# Shaping a nanobody interface against a CENP-V/GFA domain protein

The starting design is a 118-residue nanobody that lays its third complementarity-determining region (CDR3) across a CENP-V/GFA domain-containing protein from Mesorhizobium.

Target sequence: MALSGHCMCGAVTWTYSGVIIRNLVCHCADCQRATSSPFTAFLGLRPDDLSWAGDIRHYESSTDTFRGFCPSCGTRLYFRSTRWSSEIHVHAATLTDPGDYRPDAQVFMRSRLKWLDRLPSIPTHDGFQKQPARRSGA

Starting nanobody: DVQLVESGGGLVQPGGSLRLSCVASGFILGLAEMGWVRQAPGKGLEWVSEISYRGETEYADSVKGRFAISRDNAKNTLYLQMNRLKPEDTAVYYCARGEELLLLEGYAGQGTQVTVSS

Structure prediction before any mutation:
């Protein structure tokens, strides 16, 4: 079964023909910083079965370790370290249907942001029909 | 270019001590999570120790109480103080940025050799 995905602007697309190696939710500080988000979800994929179209730029975040992104829209696309592994980690939110993602595990739980524990107990809104409350004095 | 350069290994007798150094360039070490891994002859990679950007440390059970990870942010350098060394600590030691520790499946680079023998 083939997977596909794209960046926010559509200039970069990808397809994958292999099996998923593993689906990891990563809480490490580097993933938080790279995505400007509390964590990220990865598809662990074989590079040989992954095809990219469009221009991808990368940042070398450590020795032989790269974080790819779309230079037009900034979408974070992948994390890969050839120093240690041939596996490539593609950001699951770039899936054509991100709702199809099924995580296998969470990693770097020591770095997990504790305020995530409060998310189930704060107000929810299905959309913006009812505006979220401002903080007092804002 | 981003580089991590390990040094400080050597030959030491059981019970001895060594301090490993890892000089980082191309990023600010104090903003990253950093760790040490090792590979004994004929074995896979083994996670040894980690330090968070806040300075919180973790250790593998096999080294807990004997090894201490630390850093000097002014020198952009990570350290591993190894005390009461045992023959089973013989390995090539590598430092890594925390993101790399997710992917400990292969071997790459020089590292620094630690040999503990009588």
């Amino acid at each position: 079964m083939a997977l596909s995905g794209h960046c926010m602007c559509g200039a970069v697309t990808w397809t994958y023909s292999g099996v998923i190696i593993r689906n990891l939710v990563c809480h490490c500080a580097d993933c938080q910083r790279a995505t400007s988000s509390p964590f990220t979800a990865f598809l662990g994929l074989r590079p040989d079965d992954l095809s990219w179209a469009g221009d991808i730029r990368h940042y070398e975040s450590s020795t032989d370790t790269f974080r790819g992104f779309c230079p037009s829209c900034g979408t974070r696309l992948y994390f890969r370290s050839t120093r240690w592994s041939s596996e490539i980690h593609v950001h699951a939110a770039t899936l054509t249907d991100p709702g199809d993602y099924r995580p296998d595990a969470q990693v770097f739980m020591r770095s997990r942001l504790k305020w995530l524990d409060r998310l189930p107990s704060i107000p929810t809104h299905d959309g913006f029909q009812k505006q979220p409350a401002r903080r007092s004095g804002a | 270019d981003v580089q991590l350069v390990e040094s400080g290994g050597g030959l030491v007798q059981p019970g001895g001590s060594l301090r490993l150094s890892c000089v980082a360039s191309g990023f600010i070490l104090g903003l990253a999570e950093m760790g040490w891994v090792r590979q004994a002859p004929g074995k896979g990679l083994e996670w040894v120790s980690e330090i968070s950007y806040r300075g919180e440390t973790e250790y593998a059970d096999s080294v807990k109480g004997r090894f201490a990870i630390s850093r000097d942010n002014a020198k952009n350098t990570l350290y591993l103080q190894m005390n009461r060394l045992k023959p089973e600590d013989t390995a090539v030691y590598y430092c890594a940025r925390g993101e790399e520790l997710l992917l400990l499946e292969g071997y790459a680079g020089q590292g620094t050799q630690v040999t503990v023998s009588s």

Numbering is sequential along each chain and follows no antibody scheme. CDR3 meets an aromatic surface formed by target Phe79, Trp84, His89 and Phe108. Around it, nanobody Arg97 pairs with target Asp30, while nanobody Glu33 and Glu50 pair with target Arg110.

All structures and binding effects here are calculated, and would have to be checked by experiment. Each variant is compared with the reference, the best design so far.

## CDR3 and the CDR1 edge

L103F leaves predicted affinity about the same. Both side chains lie against target Phe79 and His89, and the ring trades target Ser81 for Trp84 and Glu87. The exchange appears even, and leucine stays.

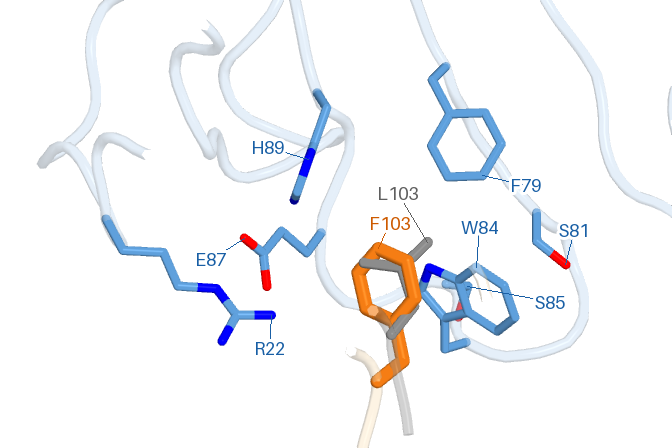
L103F, with the old side chain gray, the new one orange and target residues blue, including Phe79, Trp84 and His89. Here and below, any dashes link polar atoms that lie close in one sampled model; the text goes by what most predictions agree on, which may be fewer bonds.

E99Y is predicted to bind better and becomes the reference. The glutamate forms a salt bridge with target Arg67 and touches Phe79. Tyrosine gives up the bridge but nestles among target Cys26, Phe42, Phe79, His89 and Val107, hydrogen bonding to the histidine. This largely nonpolar pocket probably suits a ring better than a charge.

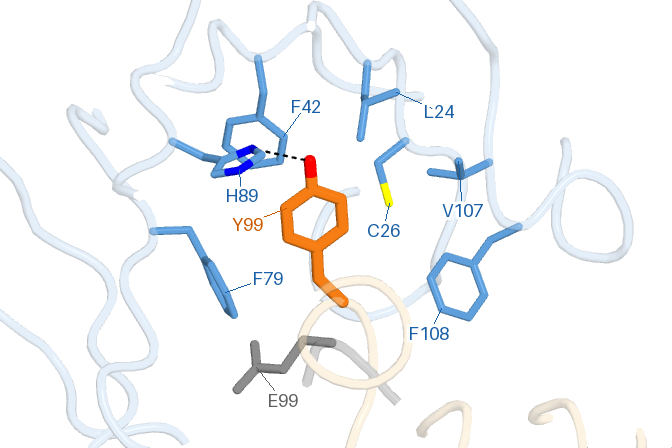
E99Y among target Cys26, Phe42, Phe79, His89 and Val107.

With L31E, the modelled interaction is essentially unchanged. Leucine only grazes target Ala29, whereas glutamate forms a salt bridge with target Arg33. Water competes for such charges, which may offset the gain, and the substitution is set aside.

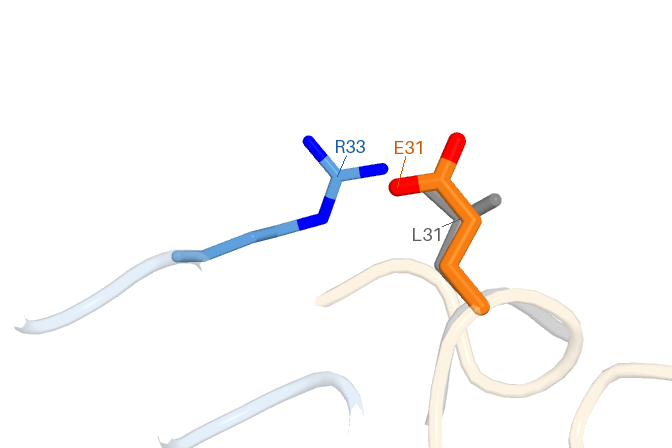
L31E beside target Arg33.

G106Y also makes little difference to predicted affinity and is not kept. Glycine's backbone hydrogen bond to target Trp84 gives way to one with Arg83. Tyrosine also rests on that arginine and bonds to the backbone of target Thr82, showing that added contacts need not bring a benefit.

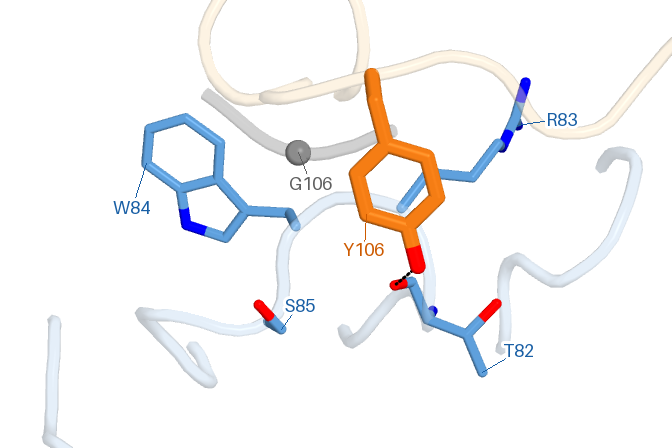
G106Y near target Thr82, Arg83 and Trp84.

L101W is expected to hurt binding. Either side chain contacts target Phe108, but in the variant nanobody Glu33 loses that ring and nanobody Glu58 loses its salt bridge to target Arg110. The bulky indole may unsettle its surroundings.

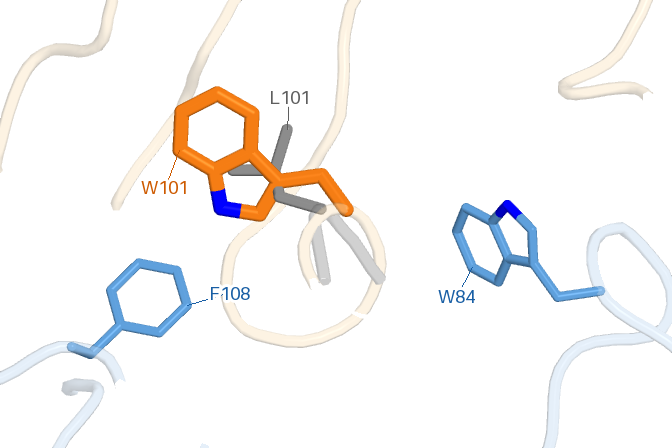
L101W with target Trp84 and Phe108.

## The surface between target Cys28 and Trp84

Predicted affinity rises with E33D+L103N, and both substitutions join E99Y in the reference. The shorter nanobody Asp33 keeps hydrogen bonds to target Ser111 and the Ala29 backbone. Nanobody Asn103 leaves target Phe79 and His89 for Trp84, which nanobody Leu102 now also touches. Because the substitutions arrive together, neither can be credited alone.

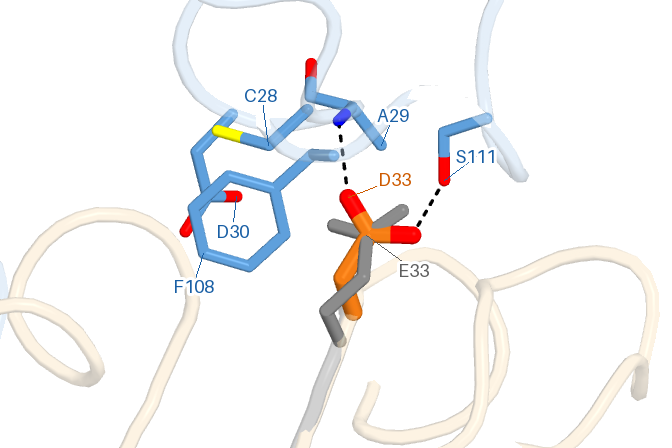
E33D beside target Cys28, Ala29 and Ser111.

G98T is predicted to bind far worse. Glycine lies just within reach of target Cys28, Asp30 and Phe108. Threonine presses on that phenylalanine, the nanobody shifts, and its Asp33 loses target Cys28 and Ala29. There is probably too little room for a branched side chain.

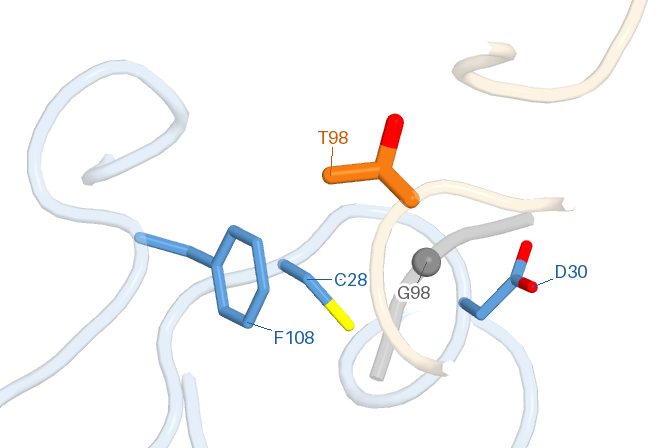
G98T among target Cys28, Asp30 and Phe108.

E105Y weakens the modelled interaction. Glutamate hydrogen bonds to target Ser86 and to the backbone of Ser85 and Ser86. Tyrosine keeps contact with target Trp84 and bonds to Arg22, which apparently does not replace the carboxylate's hold on the serine loop.

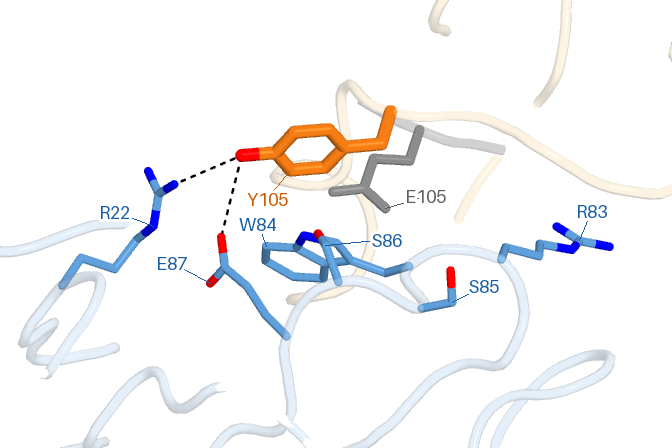
E105Y near target Arg22, Trp84, Ser85 and Ser86.

With Y99V, predicted affinity falls sharply. The reference tyrosine touches target Cys26, Cys31, Phe42, Phe79, Trp84 and His89. Valine is plausibly too short to fill this pocket, although the variant cannot be placed reliably enough to read its contacts.

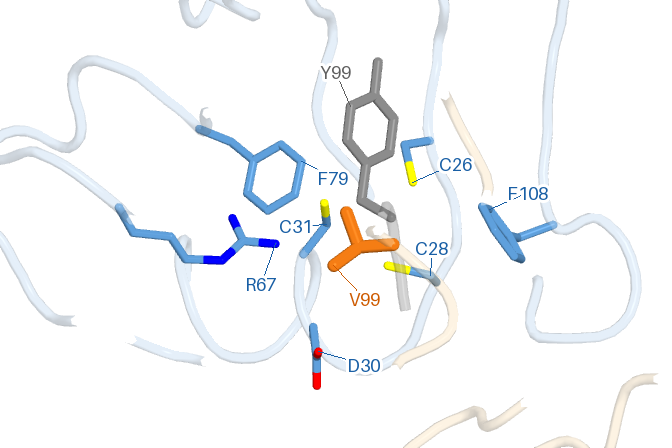
Y99V with target Cys26, Cys31 and Phe79.

N103Y is expected to hurt binding severely. Asparagine rests on target Trp84, while tyrosine finds no stable partner. Nanobody Leu102 also loses target Phe108, and nanobody Gly106 loses its backbone bond to target Arg83. The loop may be rearranging, but size alone is a doubtful explanation, since phenylalanine is tolerated here in the starting design.

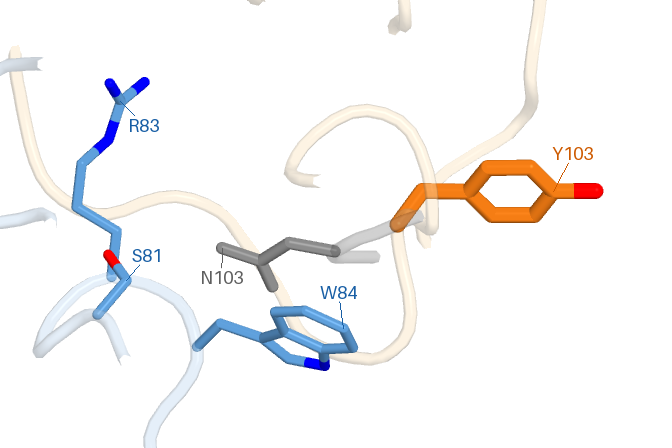
N103Y near target Ser81, Arg83 and Trp84.

The double variant N103P+E105F is predicted to bind worse. Proline makes no lasting contact in place of asparagine's with target Trp84. Phenylalanine lies against target Trp84, Glu87 and His89 but cannot reproduce glutamate's hydrogen bonds. Those missing bonds, a stiffer loop or both could be responsible.

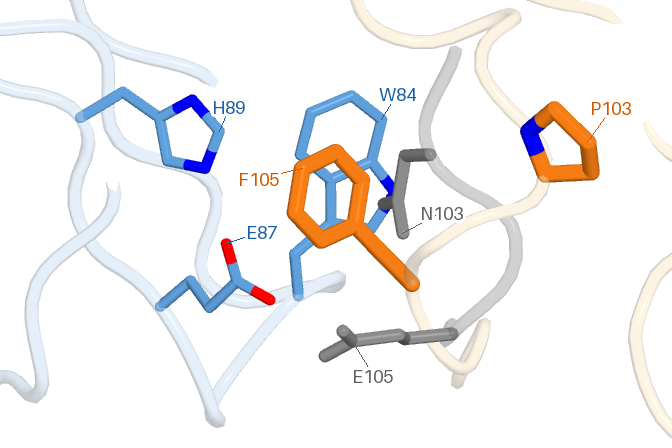
N103P+E105F near target Trp84, Glu87 and His89, with the old nanobody overlaid on the new pose.

## The CDR2 flank

Predicted affinity decreases with Y53G+L101E. Removing the nanobody Tyr53 ring sacrifices packing against target Ala29 and Ser111. Meanwhile, nanobody position 101 leaves target Phe108 to touch Ser62 and pair with Arg83. The lost packing may outweigh the new salt bridge, though the two effects cannot be separated.

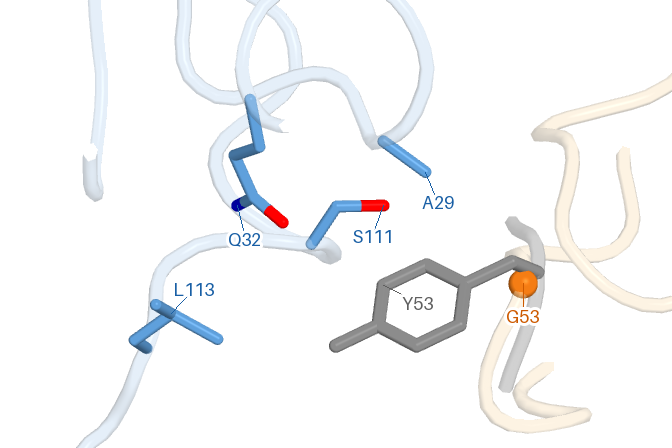
Y53G beside target Ala29 and Ser111.

E50F+E58W makes the modelled interaction much weaker. Nanobody Glu50 contacts target Phe108, but its replacement finds no consistent partner. Nanobody Trp58 still lies against target Arg110, without glutamate's salt bridge. Together, the changes suggest that this flank prefers acids to large rings.

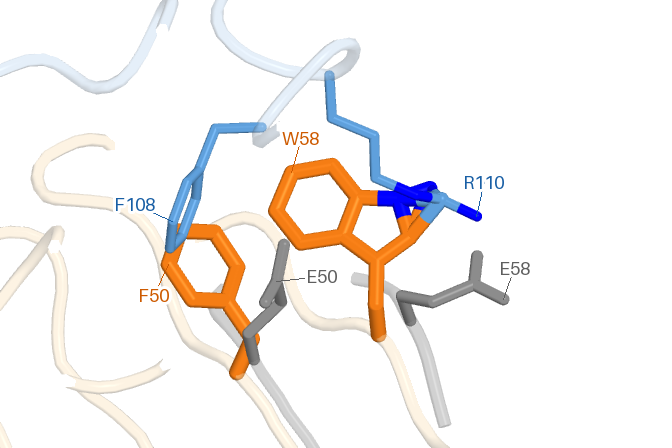
E50F+E58W with target Phe108 and Arg110.

## The polar rim

N103D is expected to hurt binding. Aspartate leaves target Trp84, forms a salt bridge with Arg22 and hydrogen bonds to Ser85 and the Ser86 backbone. However, it sits close to target Glu87, and nanobody Tyr99 and Leu102 both lose target Trp84. Charge repulsion and looser packing probably cost more than the new bonds supply.

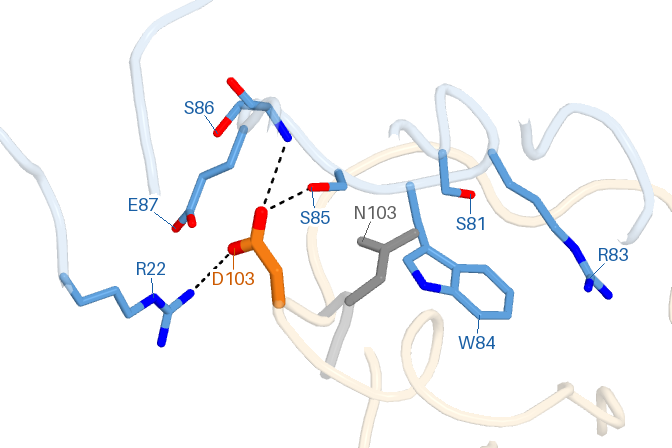
N103D among target Arg22, Trp84, Ser85, Ser86 and Glu87.

Predicted affinity holds about level with L31G, so the reference stands. Leucine and glycine alike only brush target Ala29 and Arg33, suggesting that the leucine side chain contributes little.

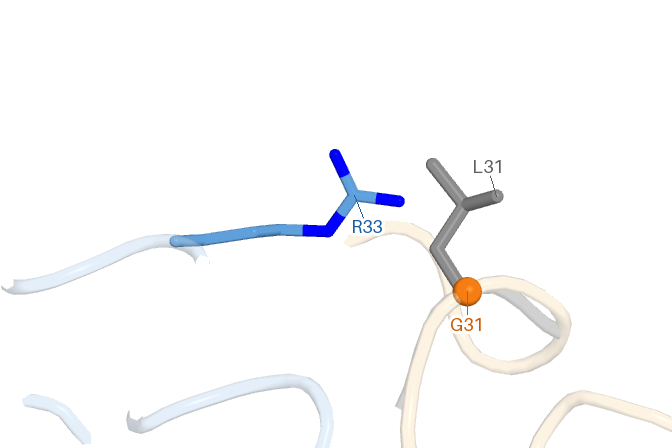
L31G beside target Arg33.

On the present reference, L31E increases predicted affinity and is carried forward. Glutamate turns a glancing contact with target Arg33 into a salt bridge. Nanobody Tyr99 and Glu100 also regain hydrogen bonds, but they do so with L31G too, which points to the charge as the useful feature. The same bridge brings no clear gain before E33D+L103N is present, so its value seems to depend on the background, for reasons the contacts leave unclear.

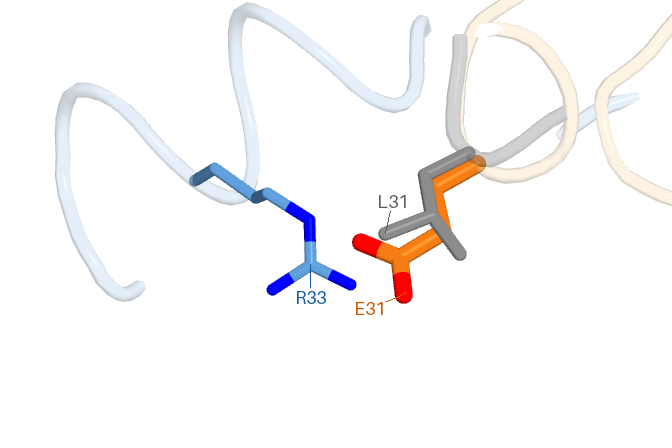
L31E with target Arg33.

Y107R is predicted to bind worse. Both residues bond through their backbone to target Arg83, so the difference seems to lie elsewhere. Target Trp84 loses nanobody Tyr99, Leu102 and Glu105, and instead meets the nanobody's framework residues Val37, Leu45 and Tyr94. Enclosure by CDR3 appears to be the more favorable arrangement.

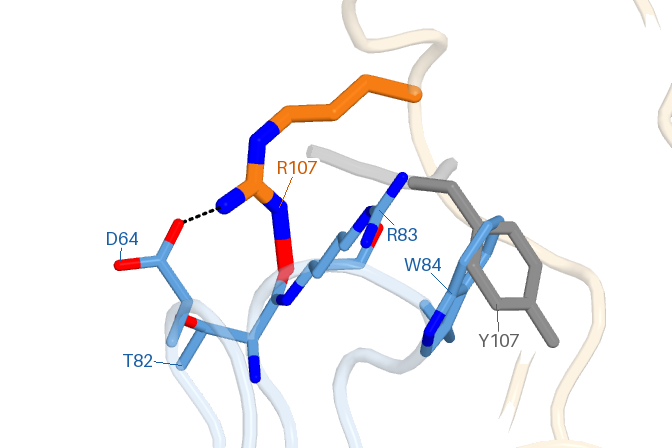
Y107R near target Arg83 and Trp84, with the old nanobody overlaid on the new pose.

## The interface as a whole

The best design overall is L31E+E33D+E99Y+L103N. It is predicted to bind far better than the starting nanobody, and its interface is modelled with moderate confidence.

Final nanobody: DVQLVESGGGLVQPGGSLRLSCVASGFILGEADMGWVRQAPGKGLEWVSEISYRGETEYADSVKGRFAISRDNAKNTLYLQMNRLKPEDTAVYYCARGYELLNLEGYAGQGTQVTVSS

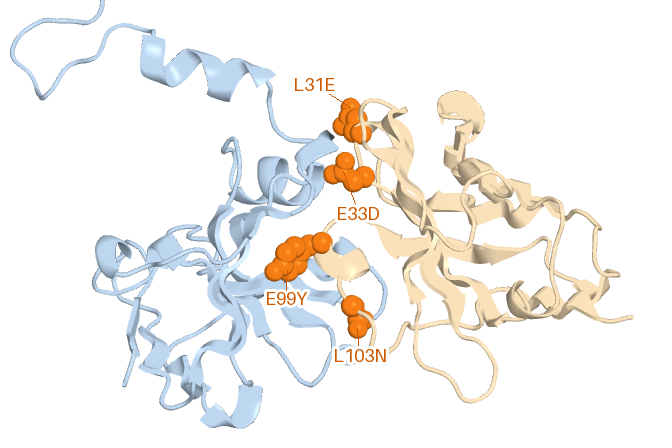
The final complex, with the target pale blue, the nanobody pale orange and side chains that differ from the start as orange spheres.

The predictions favor a packed CDR3 core. Nanobody Tyr99 fills the pocket around target Phe42, Phe79 and His89, while nanobody Leu101 and Leu102 cover target Phe108. Beside them, glycine suits position 98, and a compact, neutral asparagine at 103, introduced together with Asp33, rests on target Trp84.

Around that core, they favor acidic nanobody side chains with specific partners: Glu31 for target Arg33, Asp33 for target Ala29 and Ser111, Glu58 for target Arg110, and Glu105 for target Ser85 and Ser86. They disfavor branching at nanobody position 98, a small side chain at 99, extra bulk at 101, tyrosine or aspartate at 103, and rings in place of the glutamates at 105 or at 50 and 58 together. Substitutions that draw CDR3 away from target Trp84 are also expected to hurt, even when they add contacts elsewhere.